Tuning a minibinder against a GAF domain-containing protein

The target is a GAF domain-containing protein from Planctomycetota, and the sequence used here may be just one domain of it. Its binding site combines a beta strand, a neighboring helix and several loops.

Target sequence: MNPPAPPRYNGAMIERIAAVLRQKKAVQTLIPDLTTELVKIVAADWIRYDLEDQGRLWSRSVKPGAEPQRPGLGEVPRIGSRESEYAKEIEGGFEACLLLGIGETSGRLLLRRRSSAFTEDEMKQLRAVADVLSIGLRARPFEPPPKPRGPFDEEPGAMI

The starting minibinder, 82 residues long: MLRRRKVTMLPIESDGYLFAAVVVGDRVYAAEVDPETYYRAYAALRAGSAAEIRRLLDMKPVKADAEYLKEVGKNNEAEVEE

In the starting model, the binder's first strand pairs with the target's backbone at L57 and S59. Binder residues I12, A64 and L69 gather around target V76, while binder E13 and D65 form salt bridges with target R60 and R78, respectively. Each step below makes one or more replacements in the best design so far and is judged against that design. All structures and binding effects here are computed, and would need experiments to confirm them.

What is the expected affinity change for Y38N, in the binder's first helix?

Result: A large predicted decrease. Y38 has no lasting contact with the target, yet with asparagine here the binder cannot be placed reliably. The contacts do not explain this, though the large ring may support the binder's own fold. The starting design stays.

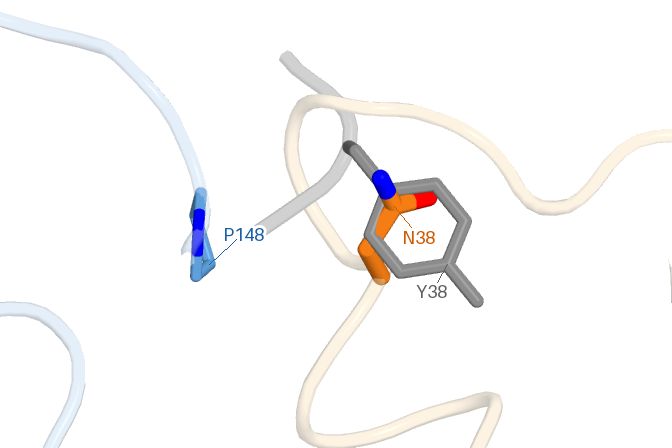
Binder Y38N near target P148, with the old side chain in gray, the new one in orange and the target in blue. Only one of the repeated predictions is pictured each time, with dashes for its possible hydrogen bonds; the discussion ignores those that don't recur across predictions.

Is Y38F a help, a hindrance, or neither for binding the target?

Result: A predicted hindrance, so it is dropped. Phenylalanine keeps the ring and loses only the hydroxyl, and like tyrosine it makes no stable target contact. Since it costs less than asparagine, both ring and hydroxyl may contribute indirectly.

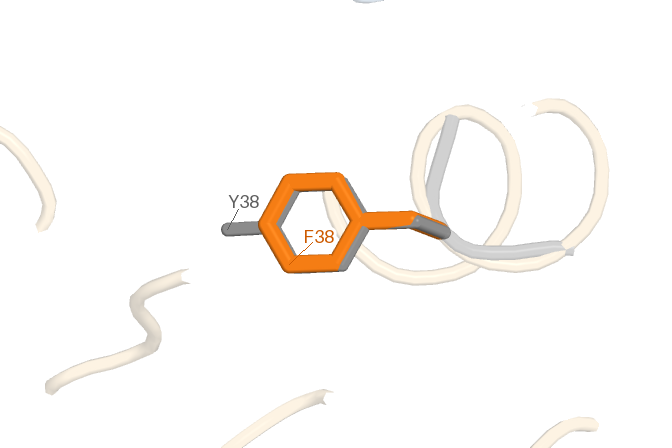
Binder Y38F, with the old binder overlaid on the new pose and no target residue close enough to draw.

Does Y17K, in the binder's second strand, improve binding to the target?

Result: No, predicted binding is much worse. Y17 only grazes target R70, but the lysine variant has no dependable binding position. One plausible reason is that it puts a positive charge near an arginine while removing a ring well suited to a strand. Y17 stays.

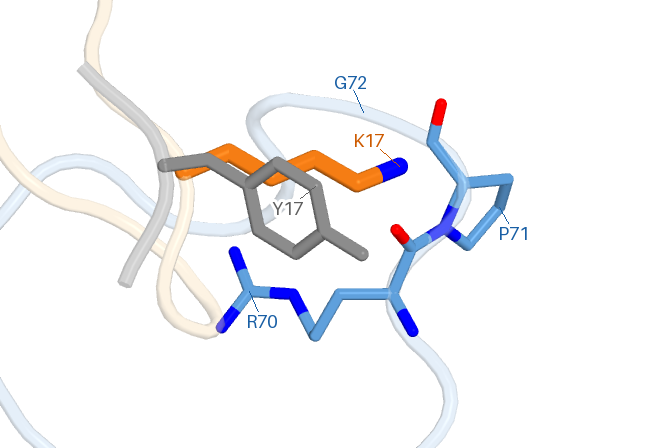
Binder Y17K overlaid on the earlier pose, beside target R70, P71 and G72.

How is affinity expected to change with F19A, also in the second strand?

Result: A large predicted drop. F19 rests against target G72 and L73, and with alanine no convincing complex emerges. Glycine has no side chain, so it leaves backbone open for a broad ring to cover. A methyl group probably cannot reach that surface, and F19 is retained.

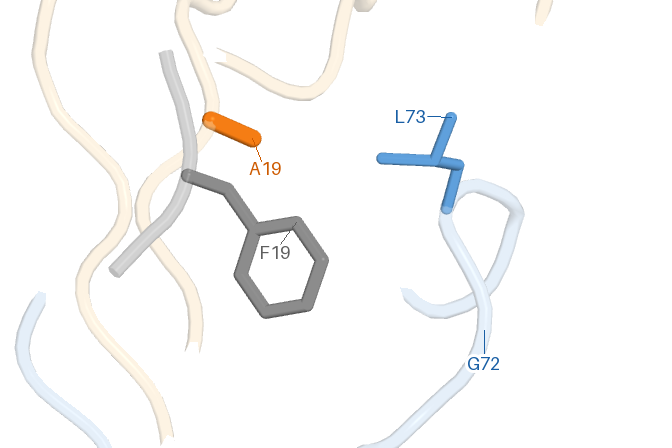
Binder F19A with target G72 and L73.

What is the verdict on Y68D+N76M, in the binder's third helix and a loop: help, hindrance, or neither?

Result: A predicted hindrance. Y68 lies against target R78 and I79 and hydrogen-bonds to the I79 backbone, whereas the shorter aspartate keeps only the packing on I79. M76 loses the faint contact N76 has with target G55. Binder V62 gains contact with target V76, and binder D65 a salt bridge with target R82, apparently without making up the difference. Losing the tyrosine is a plausible cause, but neither replacement is tested alone. Both are dropped.

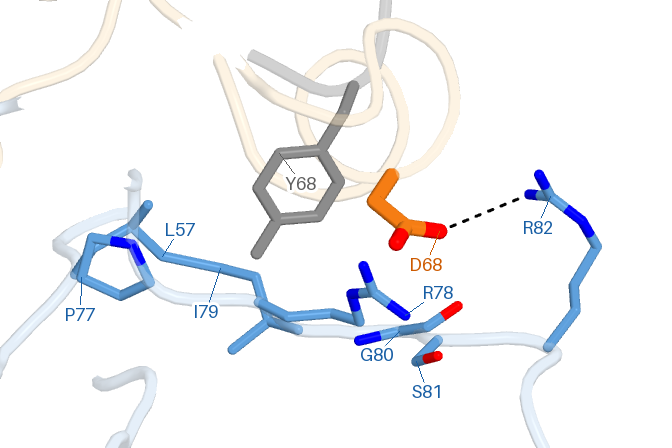
Binder Y68D with target L57 and the stretch from P77 to R82.

Do the loop replacements G16D+N76I improve binding?

Result: No, the pair is predicted to bind far worse and is discarded. G16 just brushes target R60, as N76 does target G55, and the variant cannot be positioned with confidence. Aspartate near arginine looks attractive, but this loop may need a backbone shape that favors glycine. The isoleucine could also be responsible.

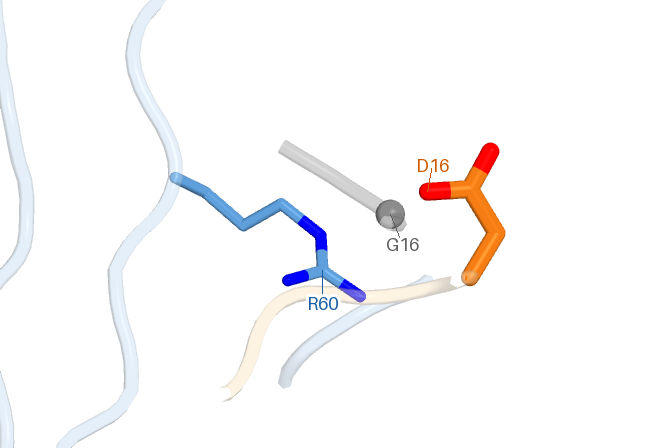
Binder G16D overlaid on the earlier pose, near target R60.

What affinity change is expected for L10K+P35N, in the binder's first strand and first helix?

Result: A predicted decrease. L10 presses against target L57, while lysine only skims target G55. Position 35 trades target P146 for P148. The binder shifts, and its first strand loses packing on target R56 and P77 and a hydrogen bond to W58. A charge probably suits the greasy L57 poorly, though the two effects cannot be separated. Neither replacement is kept.

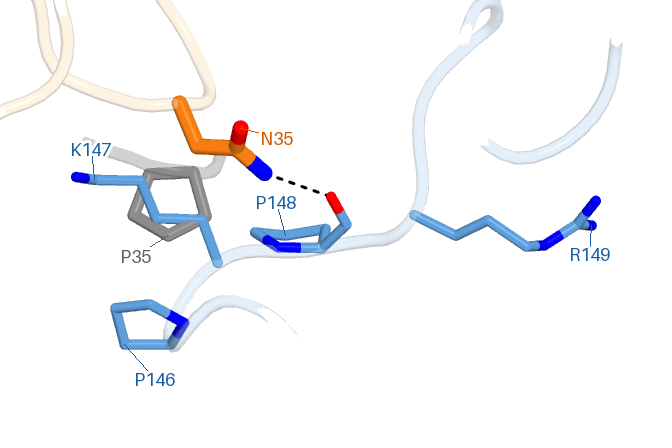
Binder P35N with target P146, K147, P148 and R149.

Would L69S, in the third helix, help binding, hinder it, or do neither?

Result: It is predicted to hinder binding severely. L69 makes hydrophobic contact with target V76, and the serine variant finds no trustworthy placement. A small polar side chain seems a poor substitute in this nonpolar cluster, so leucine stays.

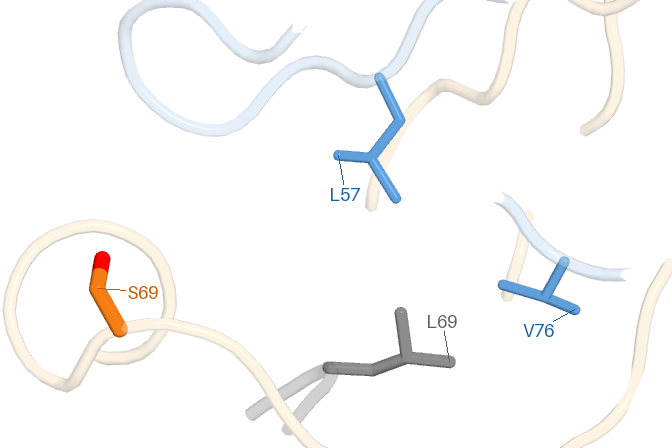
Binder L69S overlaid on the earlier pose, with target L57 and V76.

Does D15Y, in the loop after the first strand, strengthen binding?

Result: No, computed binding is far weaker. D15 makes a backbone hydrogen bond with target S59 and also bonds to the backbone and side chain of target S61. With tyrosine, the whole arrangement becomes uncertain. The ring may be too bulky for this close polar network, and it is rejected.

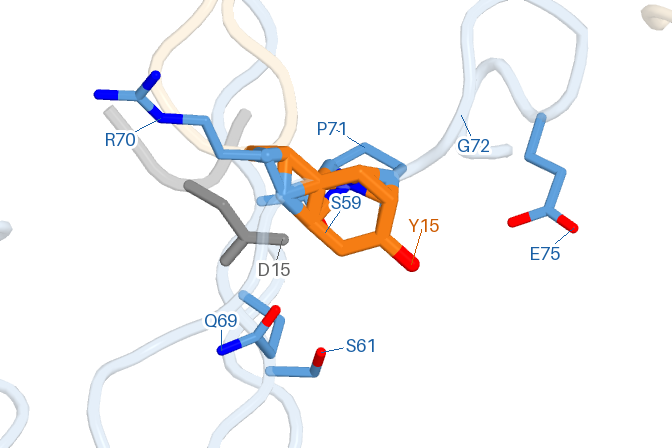
Binder D15Y among target residues including S59, S61 and P71.

What is the expected affinity change for the loop replacement A64E?

Result: None to speak of in the prediction. Glutamate touches target V76 just as alanine does, although binder I12 loses contact with target P77. The charged tip may simply point into water. With nothing gained, the starting design remains the best design so far.

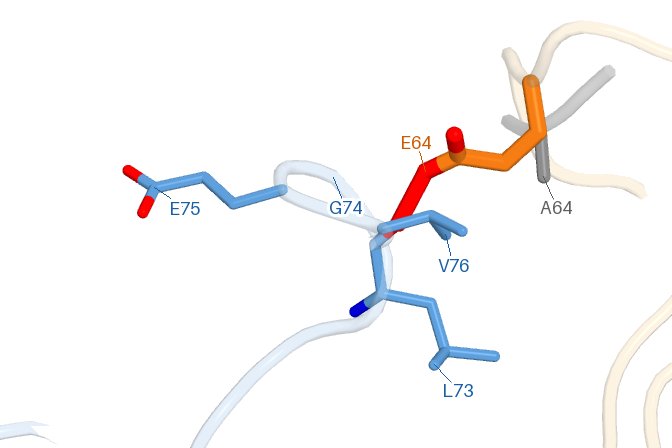
Binder A64E with target L73, G74, E75 and V76.

Is L69R a help, a hindrance, or neither?

Result: A major predicted hindrance. Arginine gives up leucine's contact with target V76 and reaches G80 and S81, hydrogen-bonding to the serine. The binder moves, separating its L10 from target L57 and its V72 from target G55 and L57. Taken with L69S, this suggests that the position needs hydrophobic character, which neither a small polar nor a long charged residue supplies. L69 stays.

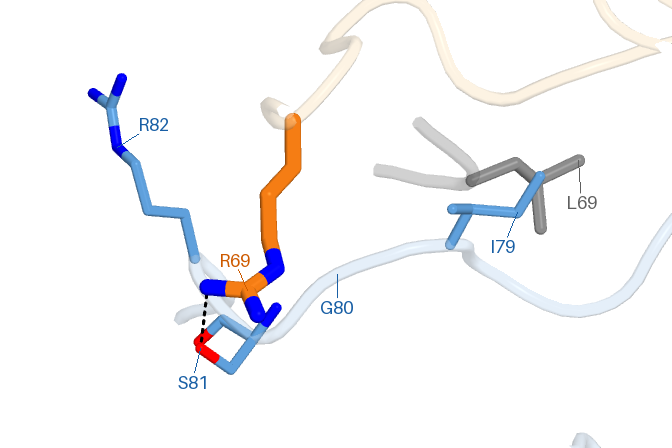
Binder L69R near target I79, G80, S81 and R82, with the old binder overlaid on the new pose.

Does F19L+L69N improve binding to the target?

Result: No, modelled binding is much worse. The original residues cover target G72, L73 and V76, while the variant has no credible bound position. Another polar residue at 69 fits the earlier pattern, but shrinking F19 may matter too, so leucine at 19 cannot be judged separately. The pair is set aside.

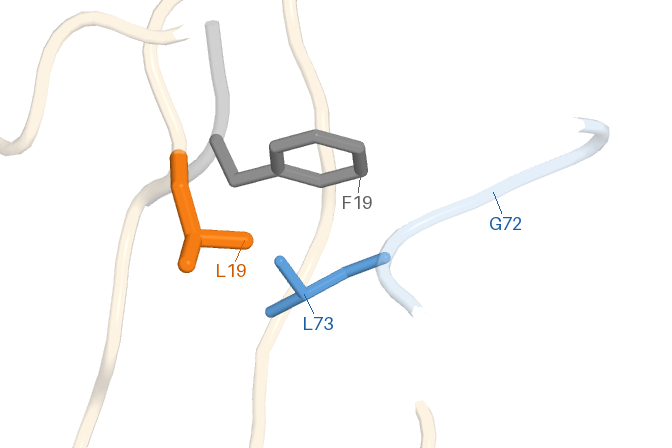
Binder F19L overlaid on the earlier pose, with target G72 and L73.

What is V72I, in the binder's third helix, expected to do to affinity?

Result: A predicted increase. Isoleucine meets the same target residues as valine: E52, G55 and L57. It keeps the branch next to the backbone and adds a carbon, which may fill this patch more snugly. Elsewhere, binder D65 gains packing on target R78, while binder L10 and I12 lose their respective contacts with target L57 and P77. The V72I variant becomes the best design so far.

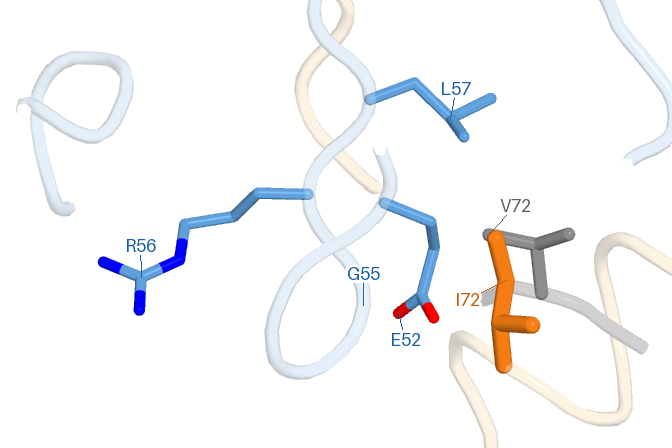
Binder V72I with target E52, G55, R56 and L57.

What is the verdict on S14K, in the first strand: help, hindrance, or neither?

Result: A large predicted hindrance. In the best design so far, S14 lightly touches target S59, G72 and L73. Lysine holds no lasting contact, and the binder shifts, parting its D15 from target P71 and its Y17 from target R70. There is probably too little room for a long, charged side chain, and serine is kept.

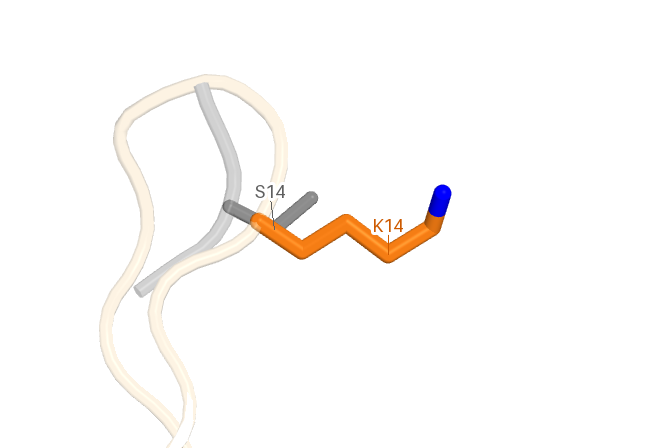
Binder S14K, with the old binder overlaid on the new pose and no target residue within drawing range.

Does I72M improve binding?

Result: No, it makes predicted binding worse. Methionine keeps the contact with target E52 but loses G55 and L57. Both valine and isoleucine reach those residues, so a compact, branched shape seems to matter beyond hydrophobicity alone. I72 is carried forward.

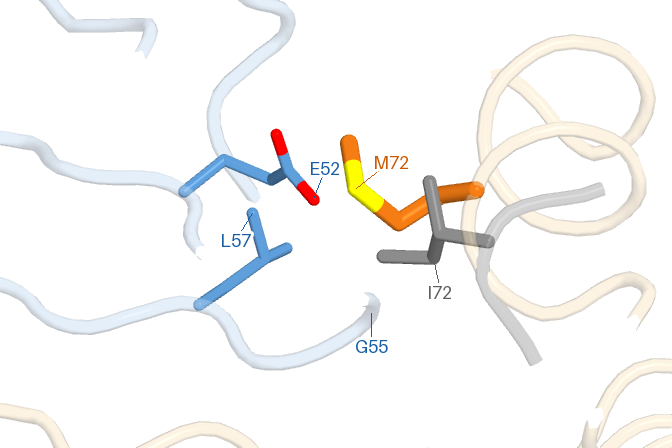
Binder I72M with target E52, G55 and L57.

What affinity change is expected for A43E+I53L, in the binder's first and second helices?

Result: Essentially none is predicted. Neither position engages the target steadily before or after, which fits the neutral outcome. Binder L10 regains contact with target L57 without a clear benefit, and the pair is not adopted.

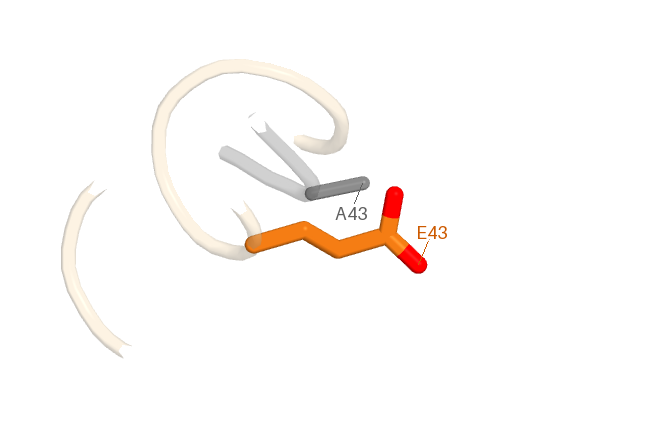
Binder A43E, with no target residue near enough to show.

Is D15E+A43E a help, a hindrance, or neither?

Result: A predicted hindrance. E15 preserves aspartate's hydrogen bonds to target S59 and S61 and its contact with P71, and the longer side chain adds packing on R60 and S61. Position 43 still has no stable target contact. Binder L10 returns to target L57, and binder S14 gains a hydrogen bond to target S59. These gains do not explain the poorer outcome, and the pair is dropped.

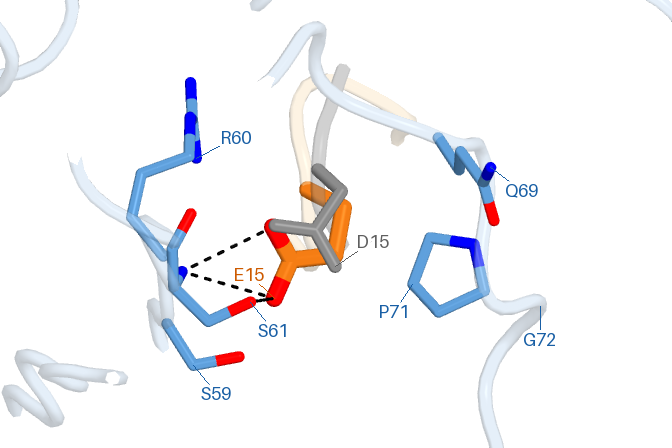
Binder D15E with target S59, R60, S61 and P71 among its neighbors.

Do the loop replacements D15E+K63E improve binding to the target?

Result: Yes, predicted binding improves, and both are kept. E15 again holds the bonds to target S59 and S61 while adding packing on R60 and S61. Position 63 reverses its charge and moves from grazing target V76 to grazing P77. The binder settles differently, bringing its L10, P11 and I12 against target L57, I160 and I79, respectively. In exchange, binder E13 loses its hydrogen bond to target W58, and binder A64 and D65 stop packing on target V76 and R78.

Extra negative charge may suit this arginine-rich site. Still, neither replacement is tested alone, and D15E fares worse with a different partner, so the credit belongs to the pair.

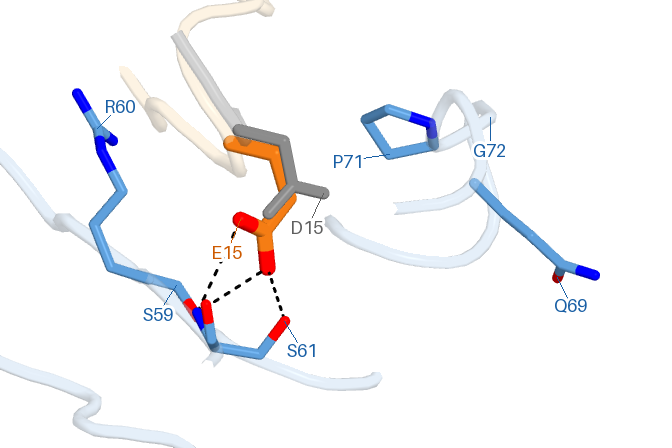
Binder D15E, here made alongside K63E, near target S59, R60, S61 and P71.

The best design overall carries D15E+K63E+V72I. It is predicted to bind far better than the starting design, and its interface is modelled with confidence.

Final sequence: MLRRRKVTMLPIESEGYLFAAVVVGDRVYAAEVDPETYYRAYAALRAGSAAEIRRLLDMKPVEADAEYLKEIGKNNEAEVEE

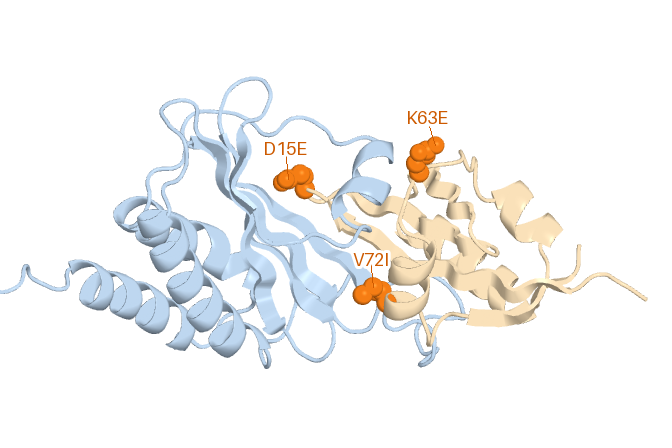
The whole final complex, with the target in pale blue, the binder in pale orange and the side chains of D15E, K63E and V72I as orange spheres.

So what does this target want from a binder? The predictions favor a strand and loop, binder residues 10 to 15, running along target residues 56 to 61. Backbone hydrogen bonds set the alignment, nonpolar L10 and I12 cover target L57, and E13 pairs with target R56 and R60. Position 14 does well with a small serine, and position 15 with an acidic residue that can bond to target S61.

Around that strand, the predictions favor phenylalanine at binder 19 over target G72 and L73, leucine at 69, and a branched hydrophobic residue at 72, where isoleucine does best of those tried. They also favor keeping the binder's tyrosines at 17 and 38, even though Y38 shows no steady target contact, and, less certainly, G16 and Y68. Acidic side chains complement the target's arginines: in the final model, binder E32 meets target R70, and binder D65 and E71 meet target R82. The glutamates at 15 and 63 are supported only as a pair.

The predictions argue against lysine at binder 14 or 17, a bulky ring at 15, alanine at 19, polar or charged residues at 69, and flexible methionine at 72. The changes they favor preserve the chemistry of the main contacts while adjusting their fit and the charge nearby.